# Designing a nanobody against a Cupriavidus AsnC family regulator

The target is an AsnC family transcriptional regulator from Cupriavidus, or possibly one domain of it. The site runs from a helix through a short turn and along a strand into an acidic loop.

Target sequence: MPLPTLQLALRLDRADVFGSLEWVLASARRTGLALRQLQVDSERGHMVNLCCEAPAADLLHLFVRRVGYGVEVEVVDAEFSDDVDMLLVGCVEVEAEAAHA

Starting nanobody: QLQLVESGGGLVQAGGSMRLSCAASGTISLDVVGWHRQAPGKQRELVARIQFRRIYYDDSVKGRFTISRDNTKNTVYLQMNSLKVEDTAVYYCAAYDILRRGYRDEPDYWGQGTQVTVSS

Modelled complex:
Amino acid sequence: MPLPTLQLALRLDRADVFGSLEWVLASARRTGLALRQLQVDSERGHMVNLCCEAPAADLLHLFVRRVGYGVEVEVVDAEFSDDVDMLLVGCVEVEAEAAHA
Amino acid sequence: QLQLVESGGGLVQAGGSMRLSCAASGTISLDVVGWHRQAPGKQRELVARIQFRRIYYDDSVKGRFTISRDNTKNTVYLQMNSLKVEDTAVYYCAAYDILRRGYRDEPDYWGQGTQVTVSS
């Protein structure tokens, strides 16, 4: 089975985008997550999308809770790979080995 | 097993106060939790919500209603002051399971509702 994954969308406070982003990444690192994707979209009010993996789903839940209580960060969306309706969601879309047919 | 139970509703005169309670049982998290209401013939509308550390109020109740959370009792409250006849509705407690089911437009858990009737 693939490692547990989290797709997280955040809105950062415009007053300190770098500091807020650094804090989020440090929180992920301290929680023991592996960062797989990170996208920053300044056109949508400093939206940040990140995808993380963890050896256990509880670490992802802990991370979302830590970020949710963050001062300069708002959680907009959080999707976990163990959601039964979200089988196709994940950081790593496995491309078929025959993708060059 | 997993449920939200509202209490505290009833009849009150305009200008009065009332406190609603919502007790969560099981493993329901109160990290994202709120109150909605539905008046007769109207759509259910958000009244107040706690989202982690952020609190949101509908403009129609701002300054009159206060939402609070007691994590030791796993309970959410709605203190309603300066009640108006227009506040008459069934009030529902709702919770989002953002940590398990992801973020959705609709709450994942609803209470049965408690009637609040404000008489003039």
């Amino acid at each position: 089975m693939p490692l547990p994954t989290l797709q997280l969308a955040l809105r950062l406070d415009r007053a300190d985008v770098f500091g807020s982003l650094e804090w989020v990444l440090a929180s992920a690192r301290r929680t023991g997550l592996a960062l797989r994707q990170l996208q920053v979209d300044s056109e949508r009010g400093h939206m940040v999308n990140l995808c993380c993996e963890a050896p256990a789903a509880d670490l992802l839940h802990l991370f979302v809770r830590r970020v949710g209580y963050g001062v300069e960060v708002e959680v907009v969306d959080a999707e976990f790979s163990d959601d039964v309706d979200m089988l196709l969601v994940g950081c790593v879309e496995v491309e078929a080995e025959a993708a060059h047919a | 097993q997993l449920q939200l139970v509202e209490s505290g509703g009833g009849l009150v005169q305009a200008g009065g106060s009332m406190r609603l309670s919502c007790a969560a049982s099981g493993t329901i998290s109160l990290d994202v939790v709120g109150w909605h209401r539905q008046a007769p013939g109207k759509q259910r509308e958000l009244v107040a919500r706690i989202q982690f550390r952020r609190i949101y109020y509908d403009d129609s109740v701002k300054g009159r209603f206060t939402i609070s959370r007691d994590n030791t009792k796993n309970t959410v409250y709605l203190q309603m002051n300066s009640l108006k006849v227009e506040d008459t509705a069934v009030y529902y407690c709702a919770a989002y399971d953002i940590l398990r089911r992801g973020y959705r437009d609709e709450p994942d858990y609803w209470g049965q509702g408690t009637q609040v009737t404000v008489s003039s």

Every structure and binding effect described here comes from computation, and none has been measured. Residues are numbered sequentially along each chain, not by an antibody scheme. Each mutant is compared with the current lead, initially the starting nanobody.

## The binder's CDR loops

What does R53N/R54K do in CDR2? Predicted affinity is higher, and this mutant becomes the current lead. Binder R53 lies against target Y69 and V71, whereas N53 keeps the Y69 contact and hydrogen bonds to its backbone. Binder K54 rests on target E74, as the arginine does, and adds hydrogen bonds to the backbone of target G70 and V73. Exposed backbone around a turn plausibly suits these donors, though neither replacement can take the credit alone.

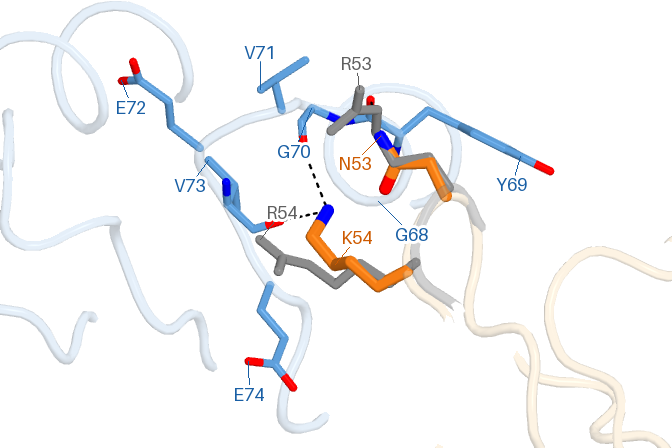
R53N/R54K beside target Y69, G70, V73 and E74, with old side chains gray, new ones orange and target residues blue. These views use one predicted model apiece and draw its polar contacts as dashes; the text goes by what most predictions agree on, which may be fewer bonds.

How does R100N/R101Y fare in CDR3? It is predicted to be very damaging, and no reliable bound arrangement emerges. In the lead, binder R100 only grazes target D83, while binder R101 forms a salt bridge with target D85. Removing positive charge beside this acidic loop is a likely cause.

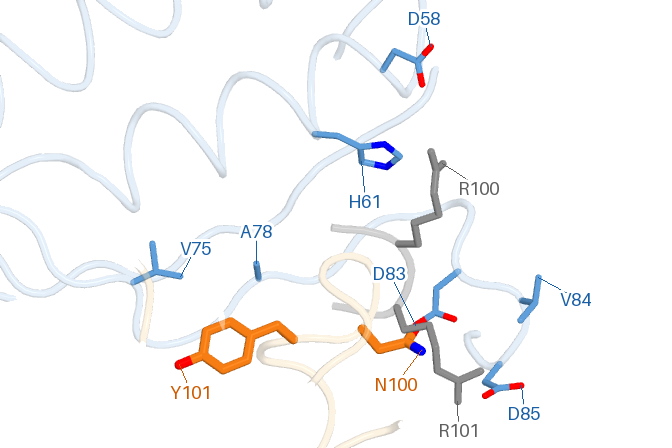
R100N/R101Y overlaid on the earlier pose, near target D83 and D85.

What about D31R/R104F, spanning CDR1 and CDR3? Predicted affinity is far lower, and the binder's placement is uncertain. The lead's D31 pairs with target R65 and hydrogen bonds to target Y69, while binder R104 pairs with target D83. The mutant would bring like charges together at the helix and remove an attraction at the loop.

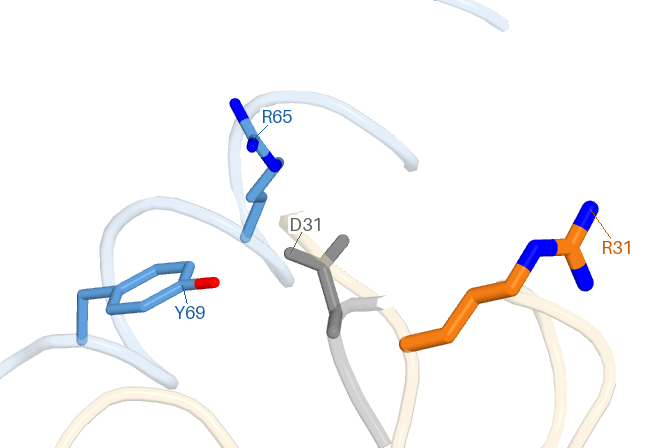
D31R superimposed on the earlier pose, beside target R65 and Y69.

How does N53D/R100Y compare? It is computed to be strongly unfavorable, with no convincing complex. Binder N53 hydrogen bonds to the backbone of target Y69, and aspartate lacks its donor group. Binder R100 also loses its charge near target D83, so either replacement could be responsible.

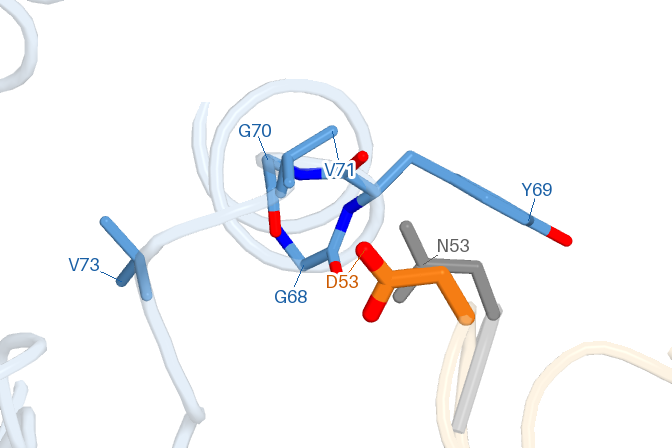
N53D laid over the earlier pose, near target Y69 and G70.

What follows from K54Y/G102M? The pair is predicted to be very harmful, leaving the binding geometry unresolved. Tyrosine may be unable to reproduce the bonds from binder K54 to the backbone of target G70 and V73. Methionine also adds bulk where binder G102 skims target A78, F80 and D83.

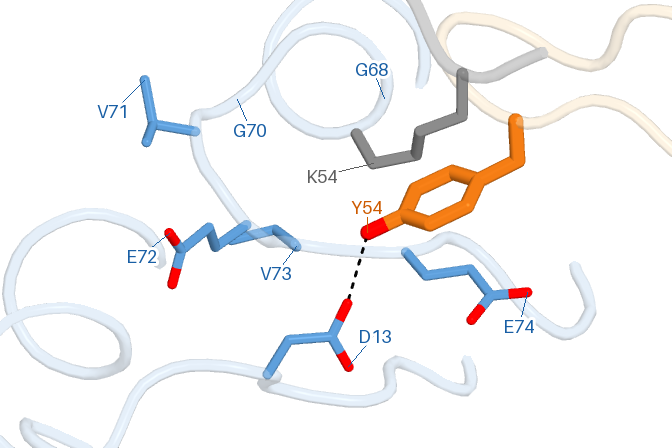
K54Y beside target G70, V73 and E74.

## The target's strand and acidic loop

What happens with Q51L in CDR2? It is predicted to be advantageous and joins the current lead. Binder Q51 hydrogen bonds to the backbone of target V75, whereas leucine only brushes target E74 and V75. Next door, binder F52 gains contact with target R65. The loop may settle better against the helix, although the contacts of leucine itself do not explain the gain.

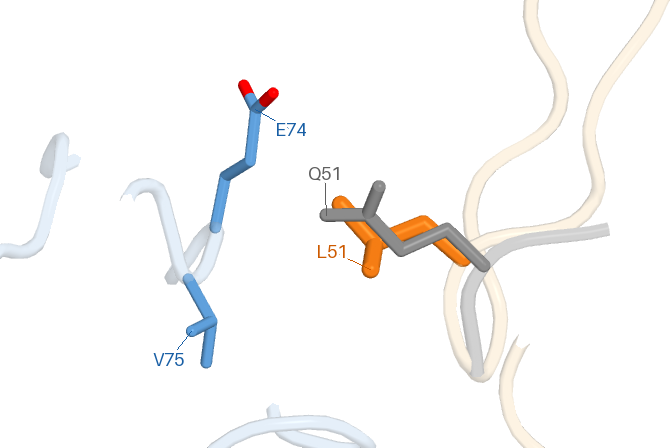
Q51L next to target E74 and V75.

What does R104L do in CDR3? Predicted affinity is lower. In this lead, binder R104 forms salt bridges with target D83 and D85, while leucine finds no lasting partner. Binder Y103 also loses its contact with target V76, suggesting that the charged anchor helps position its neighbor.

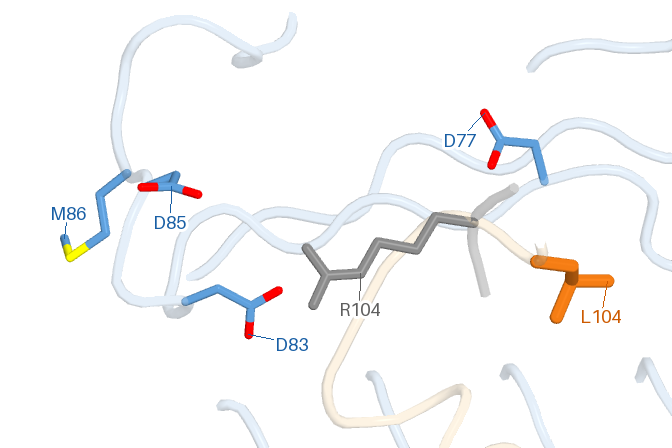
R104L near target D77, D83 and D85.

Where does R101E/Y103M leave the design? It is computed to be highly unfavorable and cannot be placed reliably. Glutamate reverses the charge that binder R101 offers target D85. Methionine replaces binder Y103, which lies against target V76 and shares a backbone hydrogen bond with target A78. Repulsion is plausible, but the effects cannot be separated.

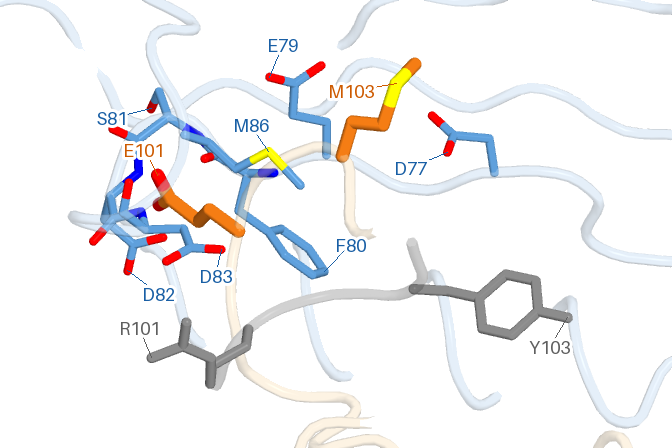
R101E/Y103M overlaid on the earlier pose, near target D77, E79 and D83.

And R101G on its own? Predicted affinity is much lower, with no dependable model of the complex. This mutant isolates binder position 101. Glycine removes the salt bridge to target D85 and may also loosen CDR3.

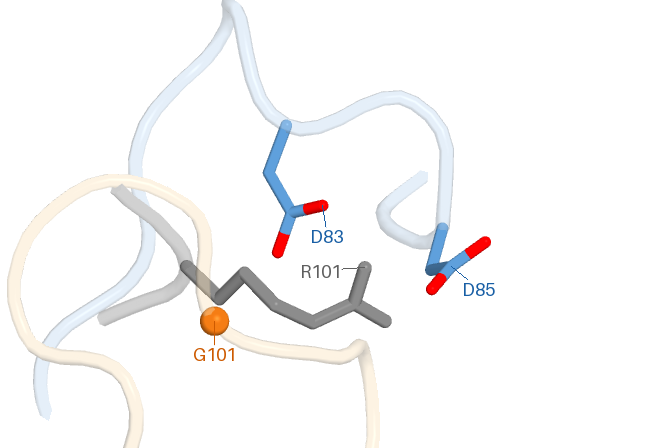
R101G set onto the earlier pose, beside target D83 and D85.

What is the effect of K54R/Y103R? It is predicted to be severely damaging, and the bound position is unclear. Arginine's broad tip may fit the backbone of target G70 and V73 less well than binder K54 does, although the starting design accommodates it. The binder also loses the ring lying on target V76, so the cause stays open.

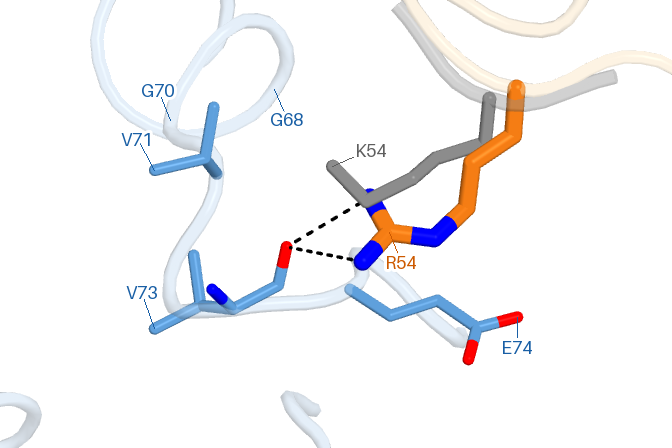
K54R beside target G70, V73 and E74.

How does the polar replacement R101N fare? It is predicted to be very harmful, again without a trustworthy complex. Asparagine is short and neutral, so it cannot form the salt bridge to target D85. Since glycine fares similarly, lost charge and reach explain both results more simply than flexibility does.

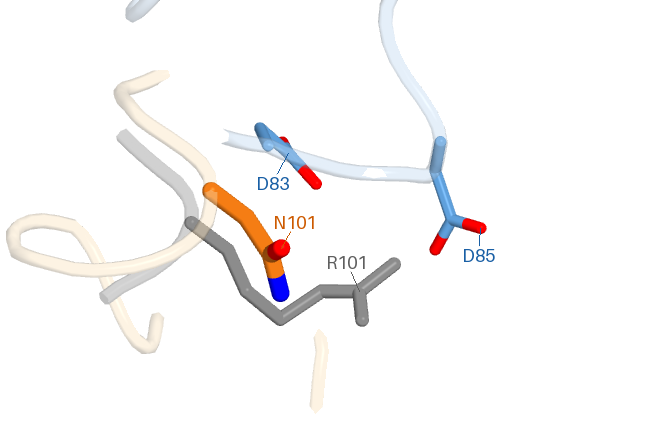
R101N overlaid on the earlier pose, beside target D83 and D85.

## The target's helix and neighboring strand

What if N53R restores the starting residue in CDR2? Predicted affinity is far lower, and no clear binding mode appears. This supports a role for the bond between binder N53 and the backbone of target Y69. The starting design does dock with arginine here, so the size of the penalty probably depends on neighboring replacements.

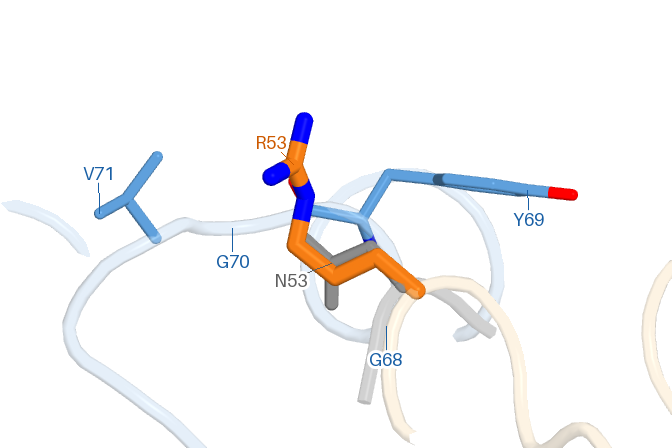
N53R next to target G68, Y69, G70 and V71.

What comes of R100T in CDR3? It is computed to be unfavorable. Binder R100 makes only glancing contact with target H61 in this lead, and threonine makes similarly faint contact with target D83. These contacts explain little, though longer-range attraction to the acidic loop may matter.

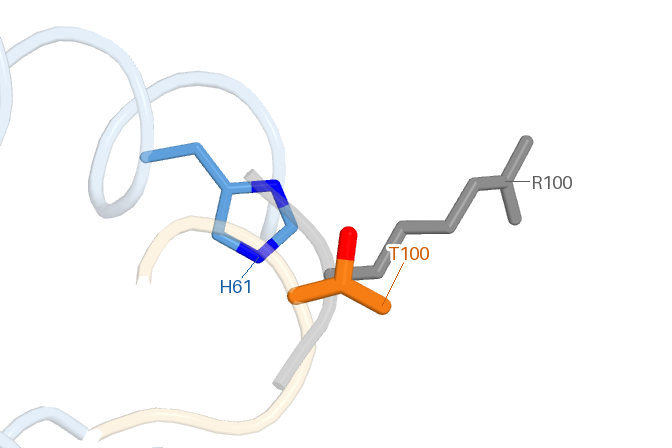
R100T near target H61.

How does the design respond to Y103P/R104S? The pair is predicted to be highly damaging, with no credible placement. Proline lacks an amide hydrogen and could disturb the backbone pairing of binder Y103 with target A78. Serine, meanwhile, gives up the salt bridges from binder R104 to target D83 and D85.

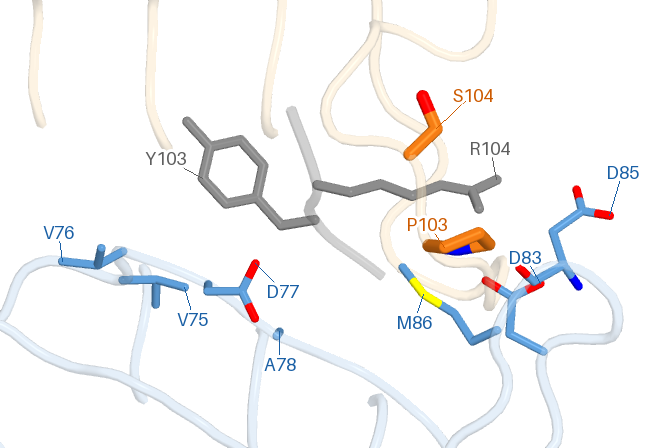
Y103P/R104S laid over the earlier pose, near target V76, A78, D83 and D85.

What does D31Y do in CDR1? Predicted affinity is much lower, and the complex is poorly defined. Binder D31 nestles against target R65 and Y69, offering a negative charge to one and a hydrogen bond to the other. A large neutral ring probably cannot fill both roles.

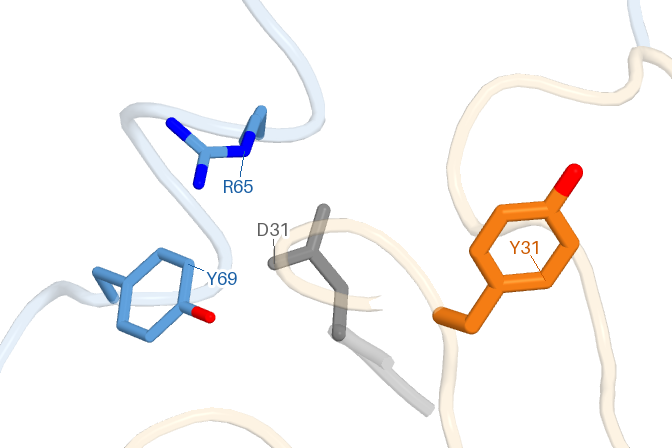
D31Y superimposed on the earlier pose, beside target R65 and Y69.

## CDR3 along the target surface

What results from R101L/Y103F? It is computed to be strongly unfavorable, with no settled binding geometry. Phenylalanine retains a ring for target V76 and a backbone able to pair with target A78. Given the single replacements of binder R101, losing its salt bridge to target D85 is the likelier cause.

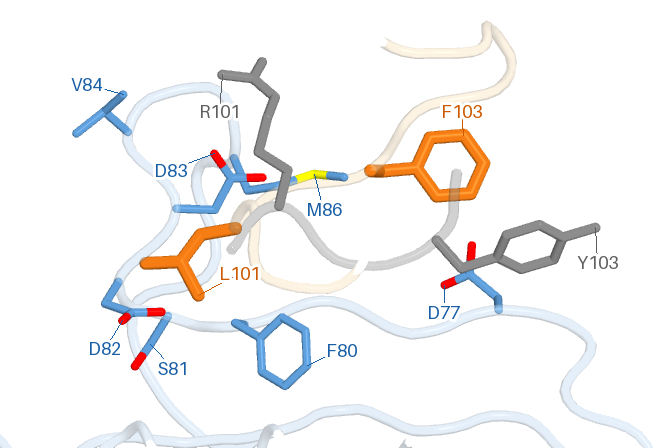
R101L/Y103F overlaid on the earlier pose, near target D77, F80 and D83.

How does G102L/Y103R compare? It is predicted to be helpful, and both replacements enter the current lead. Where binder G102 scarcely meets target A78 and F80, leucine lies against target V75 and takes over the backbone bond to target A78. Binder position 103 gives up that bond and its contact with target V76, forming a salt bridge with target E79 instead.

Elsewhere, binder K54 gains a bond to the backbone of target G68, and binder R100 pairs with target D83. Binder D31 packs less closely on target R65 but keeps its salt bridge. CDR3 appears to shift along the strand, and the contrast with K54R/Y103R shows why Y103R cannot be judged apart from its partner.

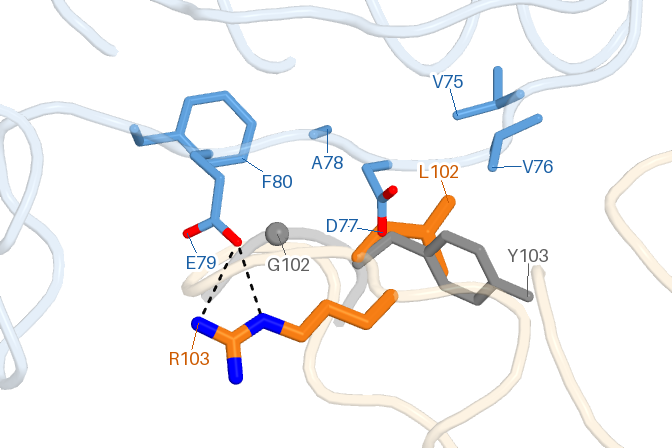
G102L/Y103R along target V75, V76, A78 and E79.

What does R101L/R104L do in this setting? Predicted affinity is far lower. Binder position 101 trades its salt bridge with target D85 for packing against target E79. In the new lead, binder R104 pairs with target E74 and lies on target V76, bonding backbone to backbone, despite the like charge of nearby target R11. Leucine there only grazes target V75 and V76. Binder K54 also loses target G68, and binder R100 loses target D83, suggesting a wider loosening.

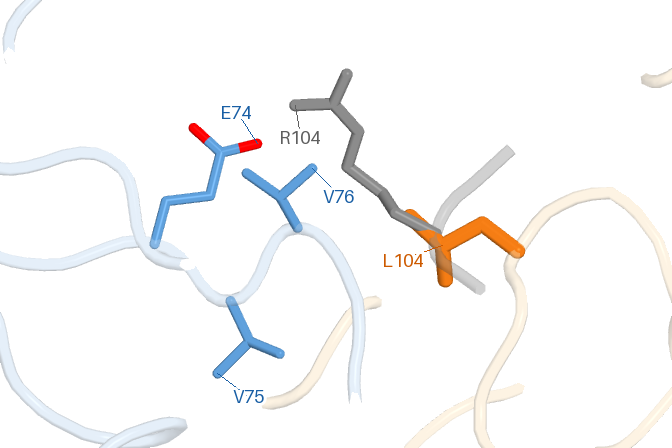
R104L beside target E74, V75 and V76.

And what of L99W/R100K? It is predicted to be very harmful. Tryptophan rests on target H61, as binder L99 does. Lysine keeps the charge of binder R100 but loses its salt bridges to target D83 and D85, merely brushing target H61 and F80. Binder I98 and R101 gain contacts with target R65 and E79, respectively, but binder L102 leaves target V75 and binder R104 loses its backbone bond to target V76. Either added bulk or shorter reach could displace the loop.

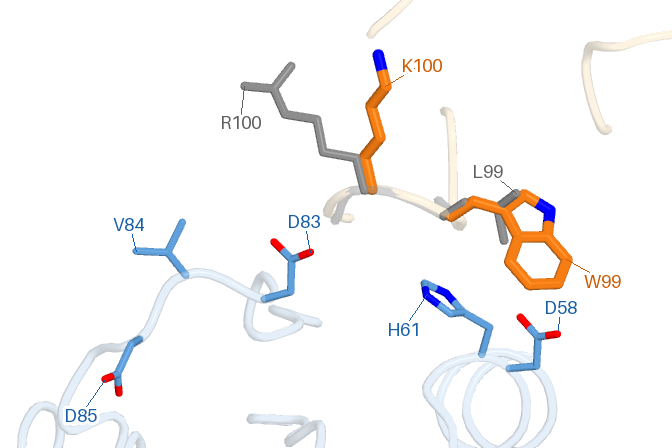
L99W/R100K near target H61, D83 and D85.

## The whole interface

The best design carries Q51L/R53N/R54K/G102L/Y103R. Its predicted affinity is far higher than that of the starting nanobody, and its interface is modelled with confidence.

Final sequence: QLQLVESGGGLVQAGGSMRLSCAASGTISLDVVGWHRQAPGKQRELVARILFNKIYYDDSVKGRFTISRDNTKNTVYLQMNSLKVEDTAVYYCAAYDILRRLRRDEPDYWGQGTQVTVSS

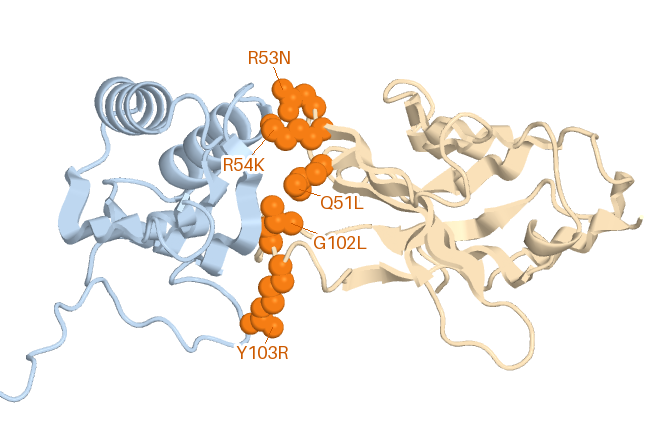
The final complex, with the target pale blue, the binder pale orange and side chains that differ from the start as orange spheres.

At the helix and turn, the predictions favor a small acidic residue at binder position 31, facing target R65 and Y69. They also favor binder N53 and K54 as donors to the target backbone, with leucine at binder position 51. Binder F52 and L99 supply hydrophobic packing, though neither is varied alone.

Along the strand and acidic loop, they favor binder L102 against target V75, with backbone pairing to target V76 and A78. Arginines flank that leucine: binder R100 and R101 face the loop bearing target D83 and D85, while binder R103 and R104 meet target E79 and E74, respectively. The predictions argue against removing positive charge at binder positions 100, 101 or 104, placing bulky residues at 31 or 53, and assuming that lysine and arginine are interchangeable.